The target is a universal stress protein from Acetobacterium.

Target sequence: MKKILVPVDGSEISLKGADKAVELAKKFESEVTFLSVIETKPLFYGTGVIPTNSLELIKQIEDNQSEEFEKLLGSLLEKYKSSGLVLKKKVIAGAVDAEIEEFAKEEYFDLIVMGKRGMSAAKRFFVGSNTRKIIEIAPCSVLVVKD

Starting minibinder sequence: EPRIFLFLPVPVPGKTLPYEDFSEEVDLSSPNGLTKEELEALRDEYDFETEILELGGSFYLVVQLTKKQ

All structures and binding effects here are model predictions, and experiments might show something different.

The first mutant of the binder carries Phe5→Met and Glu38→Gln, and computed binding stays about the same. In the first strand, Met5 keeps the backbone hydrogen bond to target Val144 and the packing against target Lys146, and it also reaches target Phe125. In the helix, Gln38 still bonds to the backbone of target Met1 and rests against target Phe28, suggesting that these contacts need no negative charge. The starting sequence remains the best design so far.

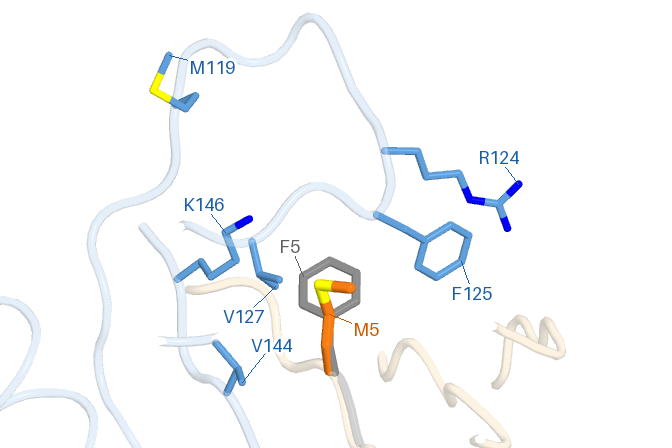
Phe5→Met near target Phe125, Val144 and Lys146, with the old side chain in gray, the new one in orange and target residues in blue. Each close-up shows one of several predicted models, with close polar atoms joined by dashes; the text follows the consensus of the predictions, so the two can differ.

Combining Leu6→Phe, Glu38→Leu, Glu49→Asp and Leu65→Val is expected to reduce affinity sharply. The model cannot place this mutant reliably, so its contacts are unknown. Leucine cannot form a side-chain hydrogen bond to target Met1, and Phe6 adds bulk where leucine only grazed target Val142 and Leu143. Either might contribute, but neither is tested alone.

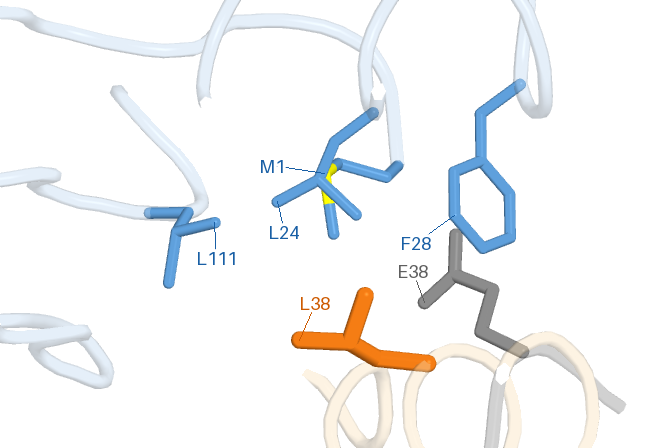
Glu38→Leu beside target Met1, Leu24 and Phe28.

With Glu38→Gln and Glu51→Ile, the binder is less likely to bind, by the model, and has no dependable position on the target. Gln38 was tolerated in the first mutant, which casts some suspicion on Ile51 in the second strand. Glu51 had no stable contact to lose, however, so the contacts offer no explanation.

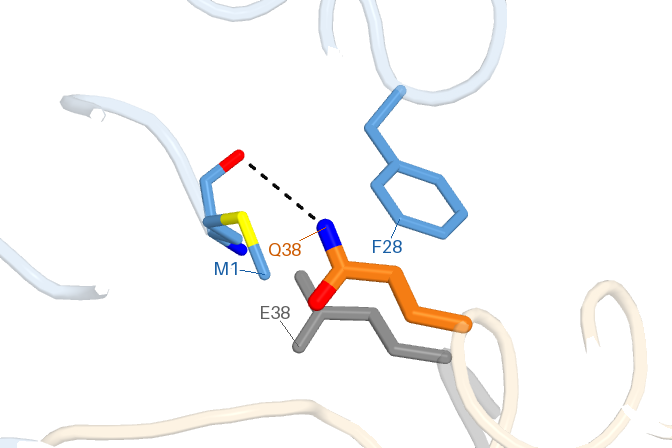
Glu38→Gln with target Met1 and Phe28.

The pair Gly56→Lys and Leu65→Trp underperforms badly in silico, again leaving the binding arrangement uncertain. Gly56 sits in a loop at the edge of target Arg132 and Glu136, and Leu65 in the third strand just brushes target Leu143. Both replacements are much larger, so a strained loop or a crowded fold is a plausible cause.

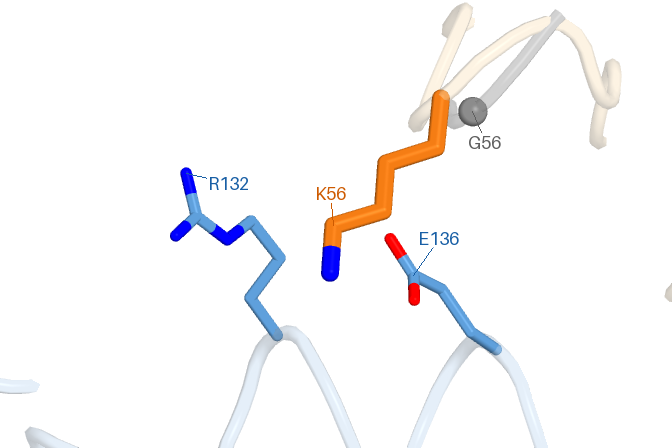
Gly56→Lys near target Arg132 and Glu136.

Computed binding goes down steeply for Ile4→Val, Pro9→Asp, Tyr46→Ile and Glu51→Ala, and no trustworthy complex emerges. Ile4 lay against target Lys20 and Leu143, Pro9 against target Cys140 and Ser141, and Tyr46 formed a hydrogen bond with target Lys20. Shortening the first, charging the second and removing the hydroxyl of the third could each weaken the interface.

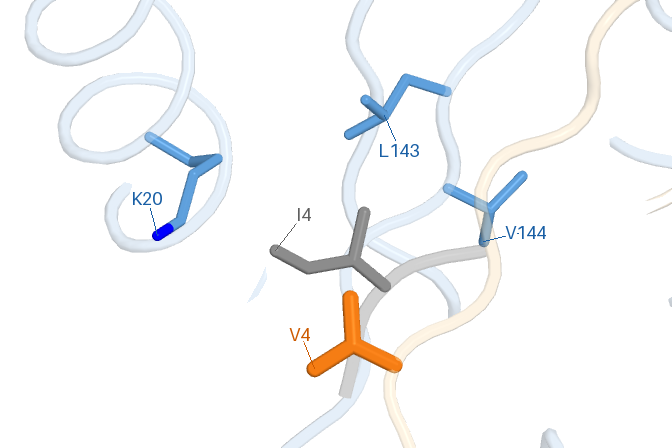
Ile4→Val, overlaid on the earlier design's pose, with target Lys20, Leu143 and Val144.

A mutant with Asn32→Ser and Glu38→Asp is expected to enhance affinity greatly. Asn32 only skimmed the target loop from Pro139 to Ser141, whereas Ser32 forms hydrogen bonds with target Ser141 through its backbone. Asp38 preserves the contacts with target Met1 and Phe28, and binder Leu34 now meets target Ser141. The smaller serine may let the binder loop settle closer, although Asp38 could share the credit. This becomes the best design so far, and both replacements are carried forward.

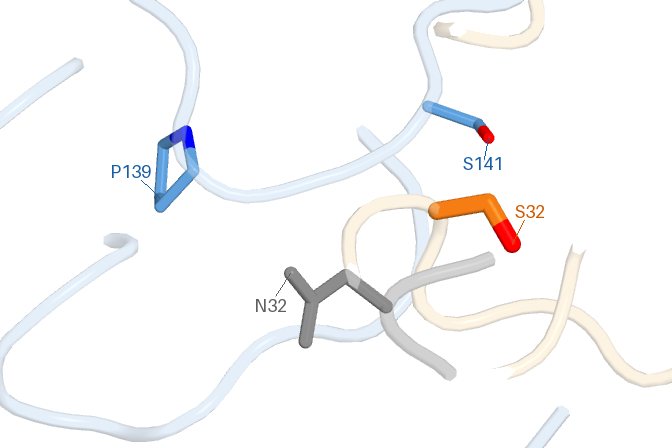
Asn32→Ser next to target Pro139 and Ser141.

Adding Ala41→Pro and Glu49→Asp is predicted to destabilize the complex. Pro41 retains alanine's contacts with target Lys27 and Phe28, and Asp49 gains a salt bridge to target Arg124. However, binder Ser32 loses its bonds to target Ser141, and binder Asp38 leaves target Phe28. Proline may distort the helix enough to shift the preceding loop.

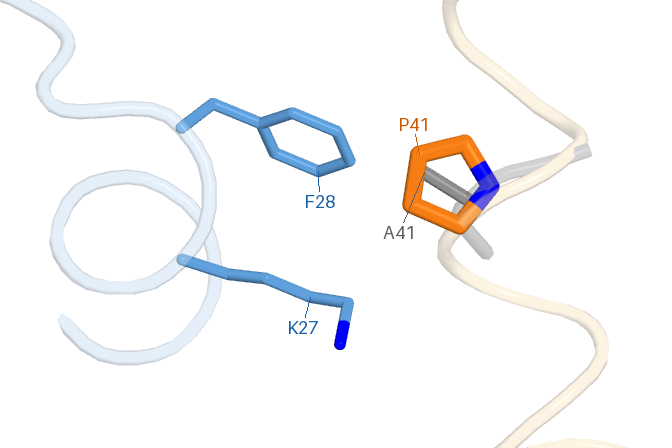
Ala41→Pro against target Lys27 and Phe28.

The replacements Phe5→Trp, Tyr46→His, Leu55→Thr and Leu65→Met make the binder far less likely to bind, by the model, which finds no convincing placement. Phe5 had packed against target Phe125 and Lys146, Tyr46 had bonded to target Lys20, and Leu55 had lain along target Arg132 and Glu136. With several parts of the interface altered together, the cause cannot be located.

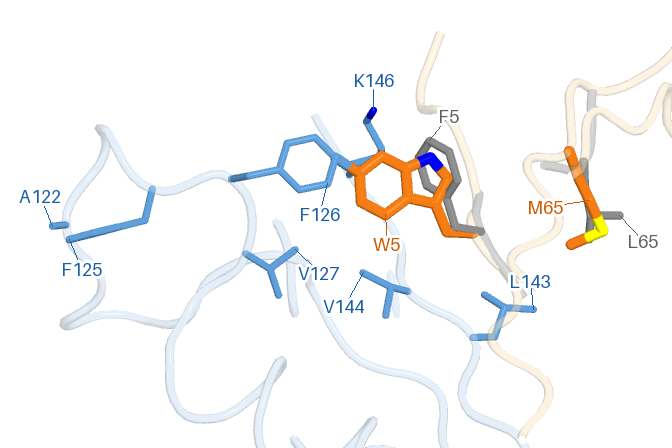
Phe5→Trp and Leu65→Met with target Phe125, Leu143, Val144 and Lys146.

The next mutant, Arg3→Gln with Pro31→Ser, Asp44→Glu and Val63→Ile, outperforms the best design so far in silico. Gln3 keeps the backbone pairing with target Lys146 while removing a positive charge from beside that lysine. The longer Glu44 forms a salt bridge with target Lys27, where aspartate had no steady contact. Ser31 remains peripheral and Ile63 has no lasting target contact, so better charge matching is the likeliest explanation. All four replacements are kept in the new best design so far.

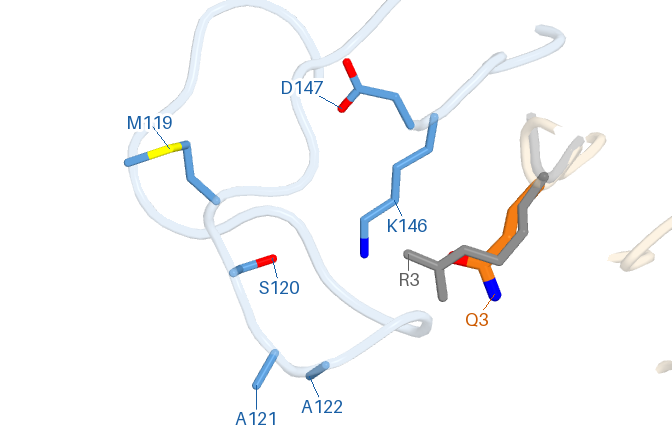
Arg3→Gln near target Ala121, Lys146 and Asp147.

Leu8→Val with Val62→Ala leaves predicted affinity essentially unchanged, and the pair is not adopted. Val8, like leucine, only grazes target Ser141. Ala62 in the third strand newly meets target Phe125, binder Phe7 gains target Phe125 and Val127, and binder Gln64 bonds to target Arg124. The loss of the bonds between binder Ser32 and target Ser141 may offset these gains.

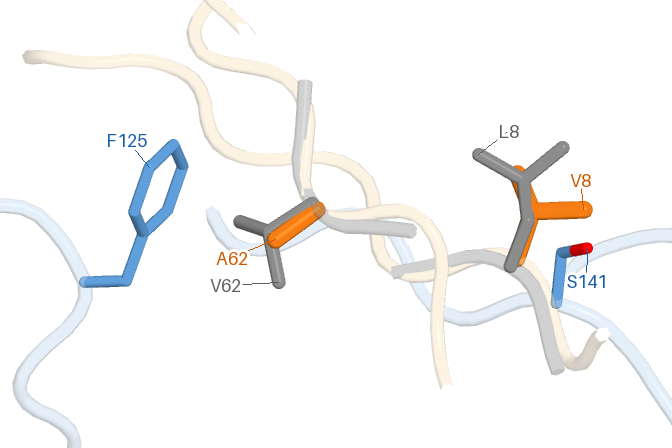
Val62→Ala and Leu8→Val with target Phe125 and Ser141.

Together, Pro2→Val, Phe5→Trp, Ala41→Leu and Leu55→Pro are predicted to destabilize the complex severely. Val2 and Leu41 keep their partners, target Val145 and Phe28, and Trp5 extends to target Lys116 and Phe126. Pro55 trades target Glu136 for Val127 and Arg132, while binder Tyr60 loses its hydrogen bond to the backbone of target Ile135. Proline lacks a backbone NH and may disrupt the second strand, outweighing the wider reach of tryptophan.

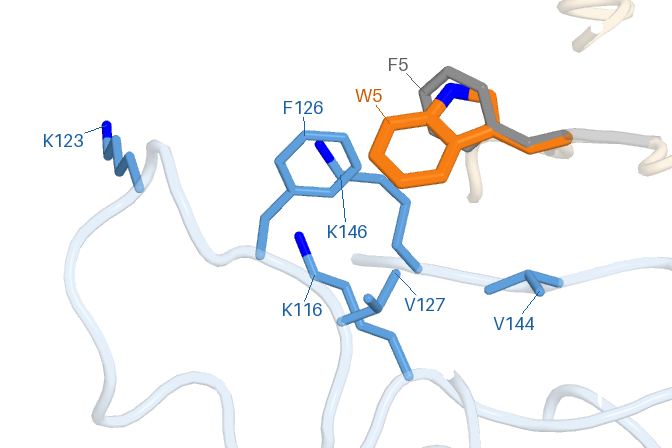
Phe5→Trp among target Lys116, Phe126, Val144 and Lys146.

Phe7→Trp, Ser32→Tyr, Leu42→Val and Gln64→Asp send computed binding far down, with no reliable structure for the complex. Phe7 had packed against the hydrophobic target residues Ile135 and Val144, and Ser32 had sat close against target Ser141. Larger rings may fit neither site, and the shorter Val42 may fall short of target Phe28, which leucine touched.

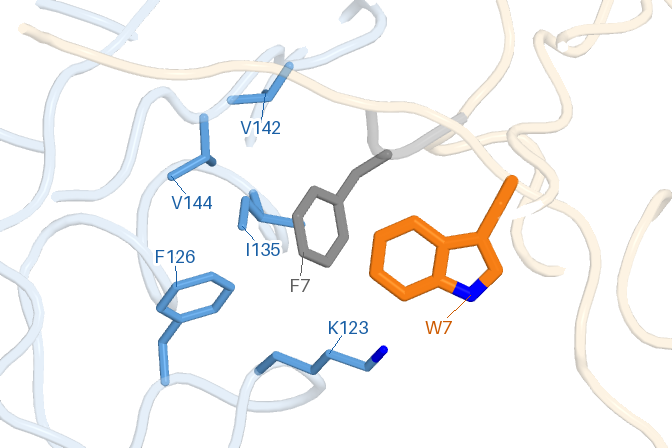
Phe7→Trp, superimposed on the earlier design's pose, with target Ile135, Val142 and Val144.

A binder bearing Gly14→Ala and Val62→Ala underperforms in silico. Neither position holds a steady target contact before or after, so this time Ala62 does not engage target Phe125. Binder Leu55 and Gly56 gain contacts with target Ile135 and Glu136, respectively, but binder Tyr60 loses its hydrogen bond. The effect appears indirect, perhaps arising from reduced loop flexibility at position 14.

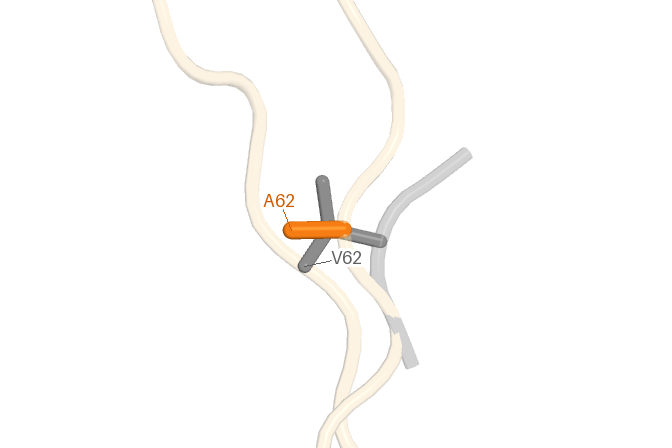
Val62→Ala, with no target residue close enough to be drawn.

Gln3→Ile with Gly33→Pro is expected to reduce affinity. Ile3 maintains the backbone pairing with target Lys146, and Pro33 presses against target Asp110 and Cys140, where glycine made little contact. Next door, binder Ser32 loses its bonds to target Ser141. A rigid proline may keep the loop from adopting the shape those bonds require.

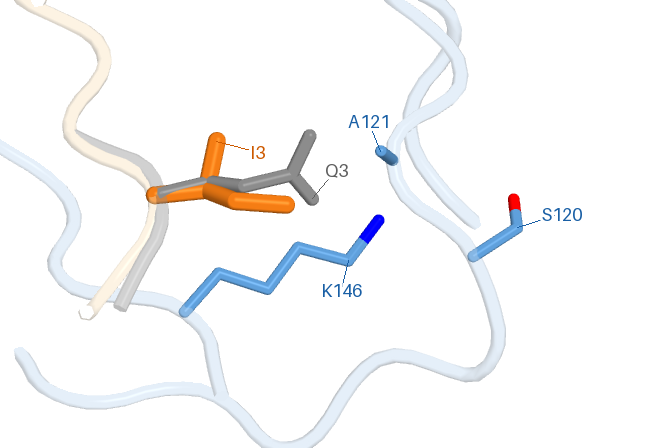
Gln3→Ile near target Ser120, Ala121 and Lys146.

The model rates a mutant with Phe5→Tyr, Phe7→Ala, Pro9→Leu and Leu55→Ile as much less likely to bind. Tyr5 and Ala7 keep their backbone bonds, but Ala7 no longer packs against target Val144, and Leu9 loses proline's contact with target Ser141. Ile55 adds target Arg132 and Ile135, while the hydrogen bond from binder Tyr60 disappears. Backbone pairing seems insufficient when the packing around it thins out.

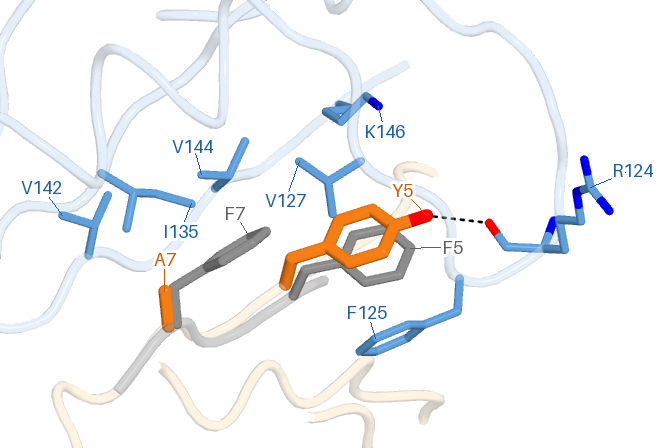
Phe5→Tyr and Phe7→Ala with target Phe125, Ile135, Val142 and Val144.

For Ile4→Ser, Phe7→Trp, Leu34→His and Lys67→Val, computed binding goes down by a wide margin. Ser4 gives up target Lys20 and Leu143, His34 gives up target Met1 and Ser141, and Val67 cannot continue the salt bridge to target Glu23. Trp7 loses both its packing and its backbone bond to target Val142. Binder Pro2, Pro9 and Ser32 also lose contacts, suggesting that much of the interface loosens.

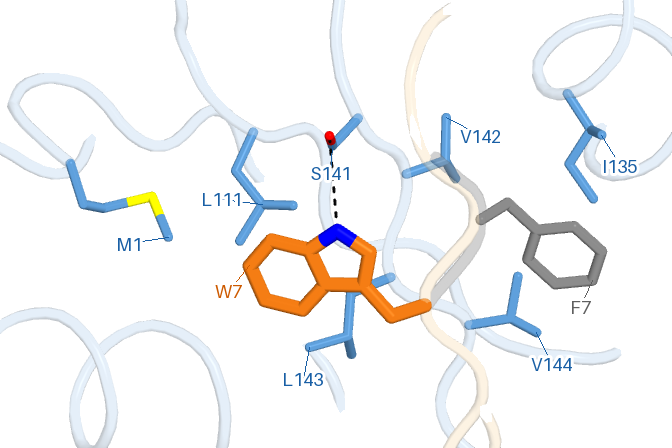
Phe7→Trp near target Ile135, Ser141, Val142 and Val144.

Introducing Leu8→Phe and Leu55→Phe is predicted to destabilize the complex. Phe8 now lies firmly against target Ser141, and Phe55 covers target Arg132 and Ile135 as well as Glu136. Yet binder Pro9 loses target Ser141, and binder Tyr60 loses its bond to target Ile135. The rings may gain their contacts by displacing their neighbors.

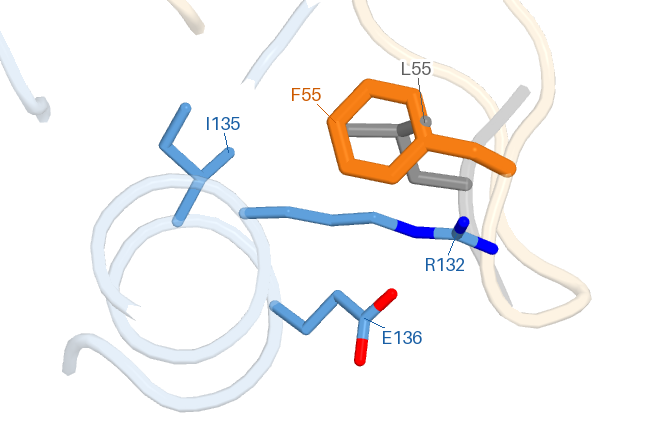
Leu55→Phe against target Arg132, Ile135 and Glu136.

Phe5→Leu with Glu51→Leu is expected to reduce affinity substantially. Leu5 keeps the backbone bond to target Val144 but exchanges target Lys146 for Phe125, whereas the tolerated Met5 touched both. Binder Leu55 shifts from target Glu136 to Arg132, and the Tyr60 bond is lost again. Leu51 has no steady target contact, but this mutant echoes the earlier decline with Ile51, so either replacement could be responsible.

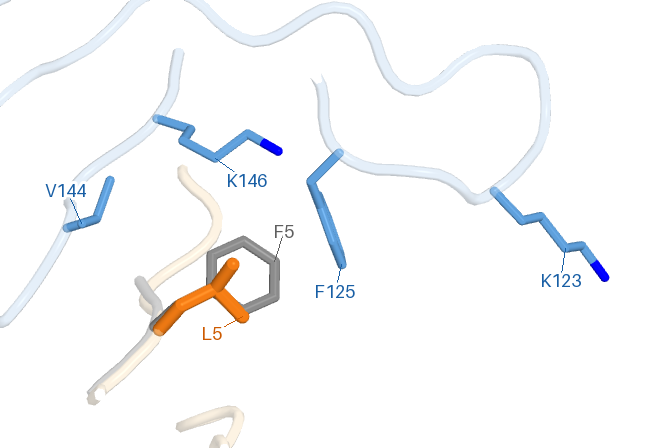
Phe5→Leu with target Phe125, Val144 and Lys146.

The combination of Leu8→Val, Leu17→Gln, Leu34→Ile and Val62→Ala is predicted to stabilize the complex, and it is adopted. Ile34 keeps leucine's contacts with target Met1 and Ser141, Val8 stays marginal, and Gln17 has no steady target contact. Ala62 meets target Phe125, binder Phe7 reaches target Val127, and binder Gln64 bonds to target Arg124. Val8 and Ala62 gave similar contacts earlier without a net benefit, but here binder Ser32 keeps its bonds. Ile34, Gln17 or both therefore appear to make the difference, possibly by steadying the Ser32 loop.

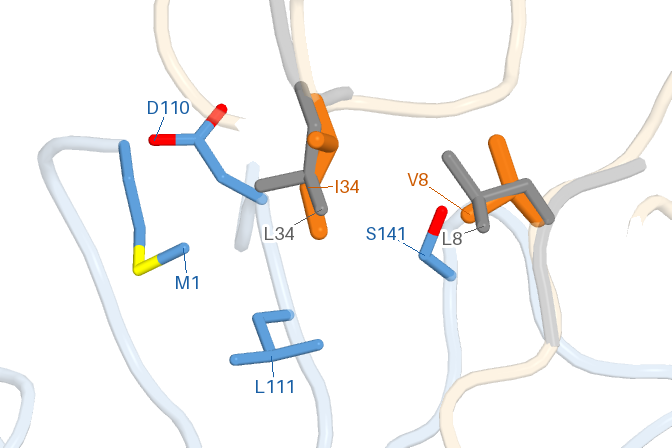
Leu34→Ile and Leu8→Val with target Met1, Leu111 and Ser141.

This last mutant is the best design overall. It carries Arg3→Gln, Leu8→Val, Leu17→Gln, Pro31→Ser, Asn32→Ser, Leu34→Ile, Glu38→Asp, Asp44→Glu, Val62→Ala and Val63→Ile. It far outperforms the starting design in silico, and its interface is modelled with confidence.

Final sequence: EPQIFLFVPVPVPGKTQPYEDFSEEVDLSSSSGITKEDLEALREEYDFETEILELGGSFYLAIQLTKKQ

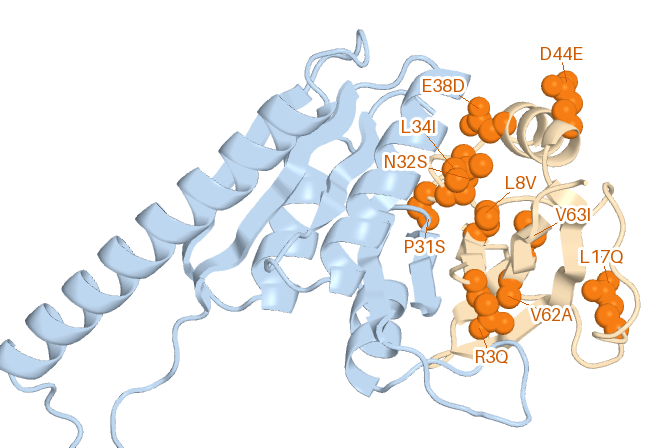
The whole final complex, with the target in pale blue, the binder in pale orange and side chains that differ from the start as orange spheres.

Against this target, the predictions favor a binder strand whose positions 3, 5 and 7 pair through the backbone with target Lys146, Val144 and Val142. Hydrophobic side chains support that pairing: Ile4 on target Leu143, Phe5 (or possibly methionine) between target Phe125 and Lys146, and Phe7 on target Ile135 and Val144. Pro9, a small Ser32 and an aliphatic residue at binder position 34 gather around target Ser141. Binder Leu55 and Tyr60 hold the target helix at Ile135 and Glu136, and Ala62 and Gln64 engage target Phe125 and Arg124.

The favored binder helix offers Asp38 to target Met1, Ala41 and Leu42 to target Phe28, and glutamates at 44 and 45 to target Lys27. Binder Tyr46, Glu49 and Lys67 supply polar partners for target Lys20, Arg124 and Glu23, respectively, while position 3 appears better neutral than positive.

The predictions disfavor tryptophan at binder positions 5 or 7, smaller residues at 4 or 7, proline at 33, 41 or 55, and replacing Glu51 with a hydrophobic residue, although each was tested only alongside other replacements. Above all, they favor preserving the hydrogen bonds from binder Ser32 to target Ser141 and from binder Tyr60 to target Ile135, since no mutant that loses either is predicted to bind better, whatever it gains elsewhere.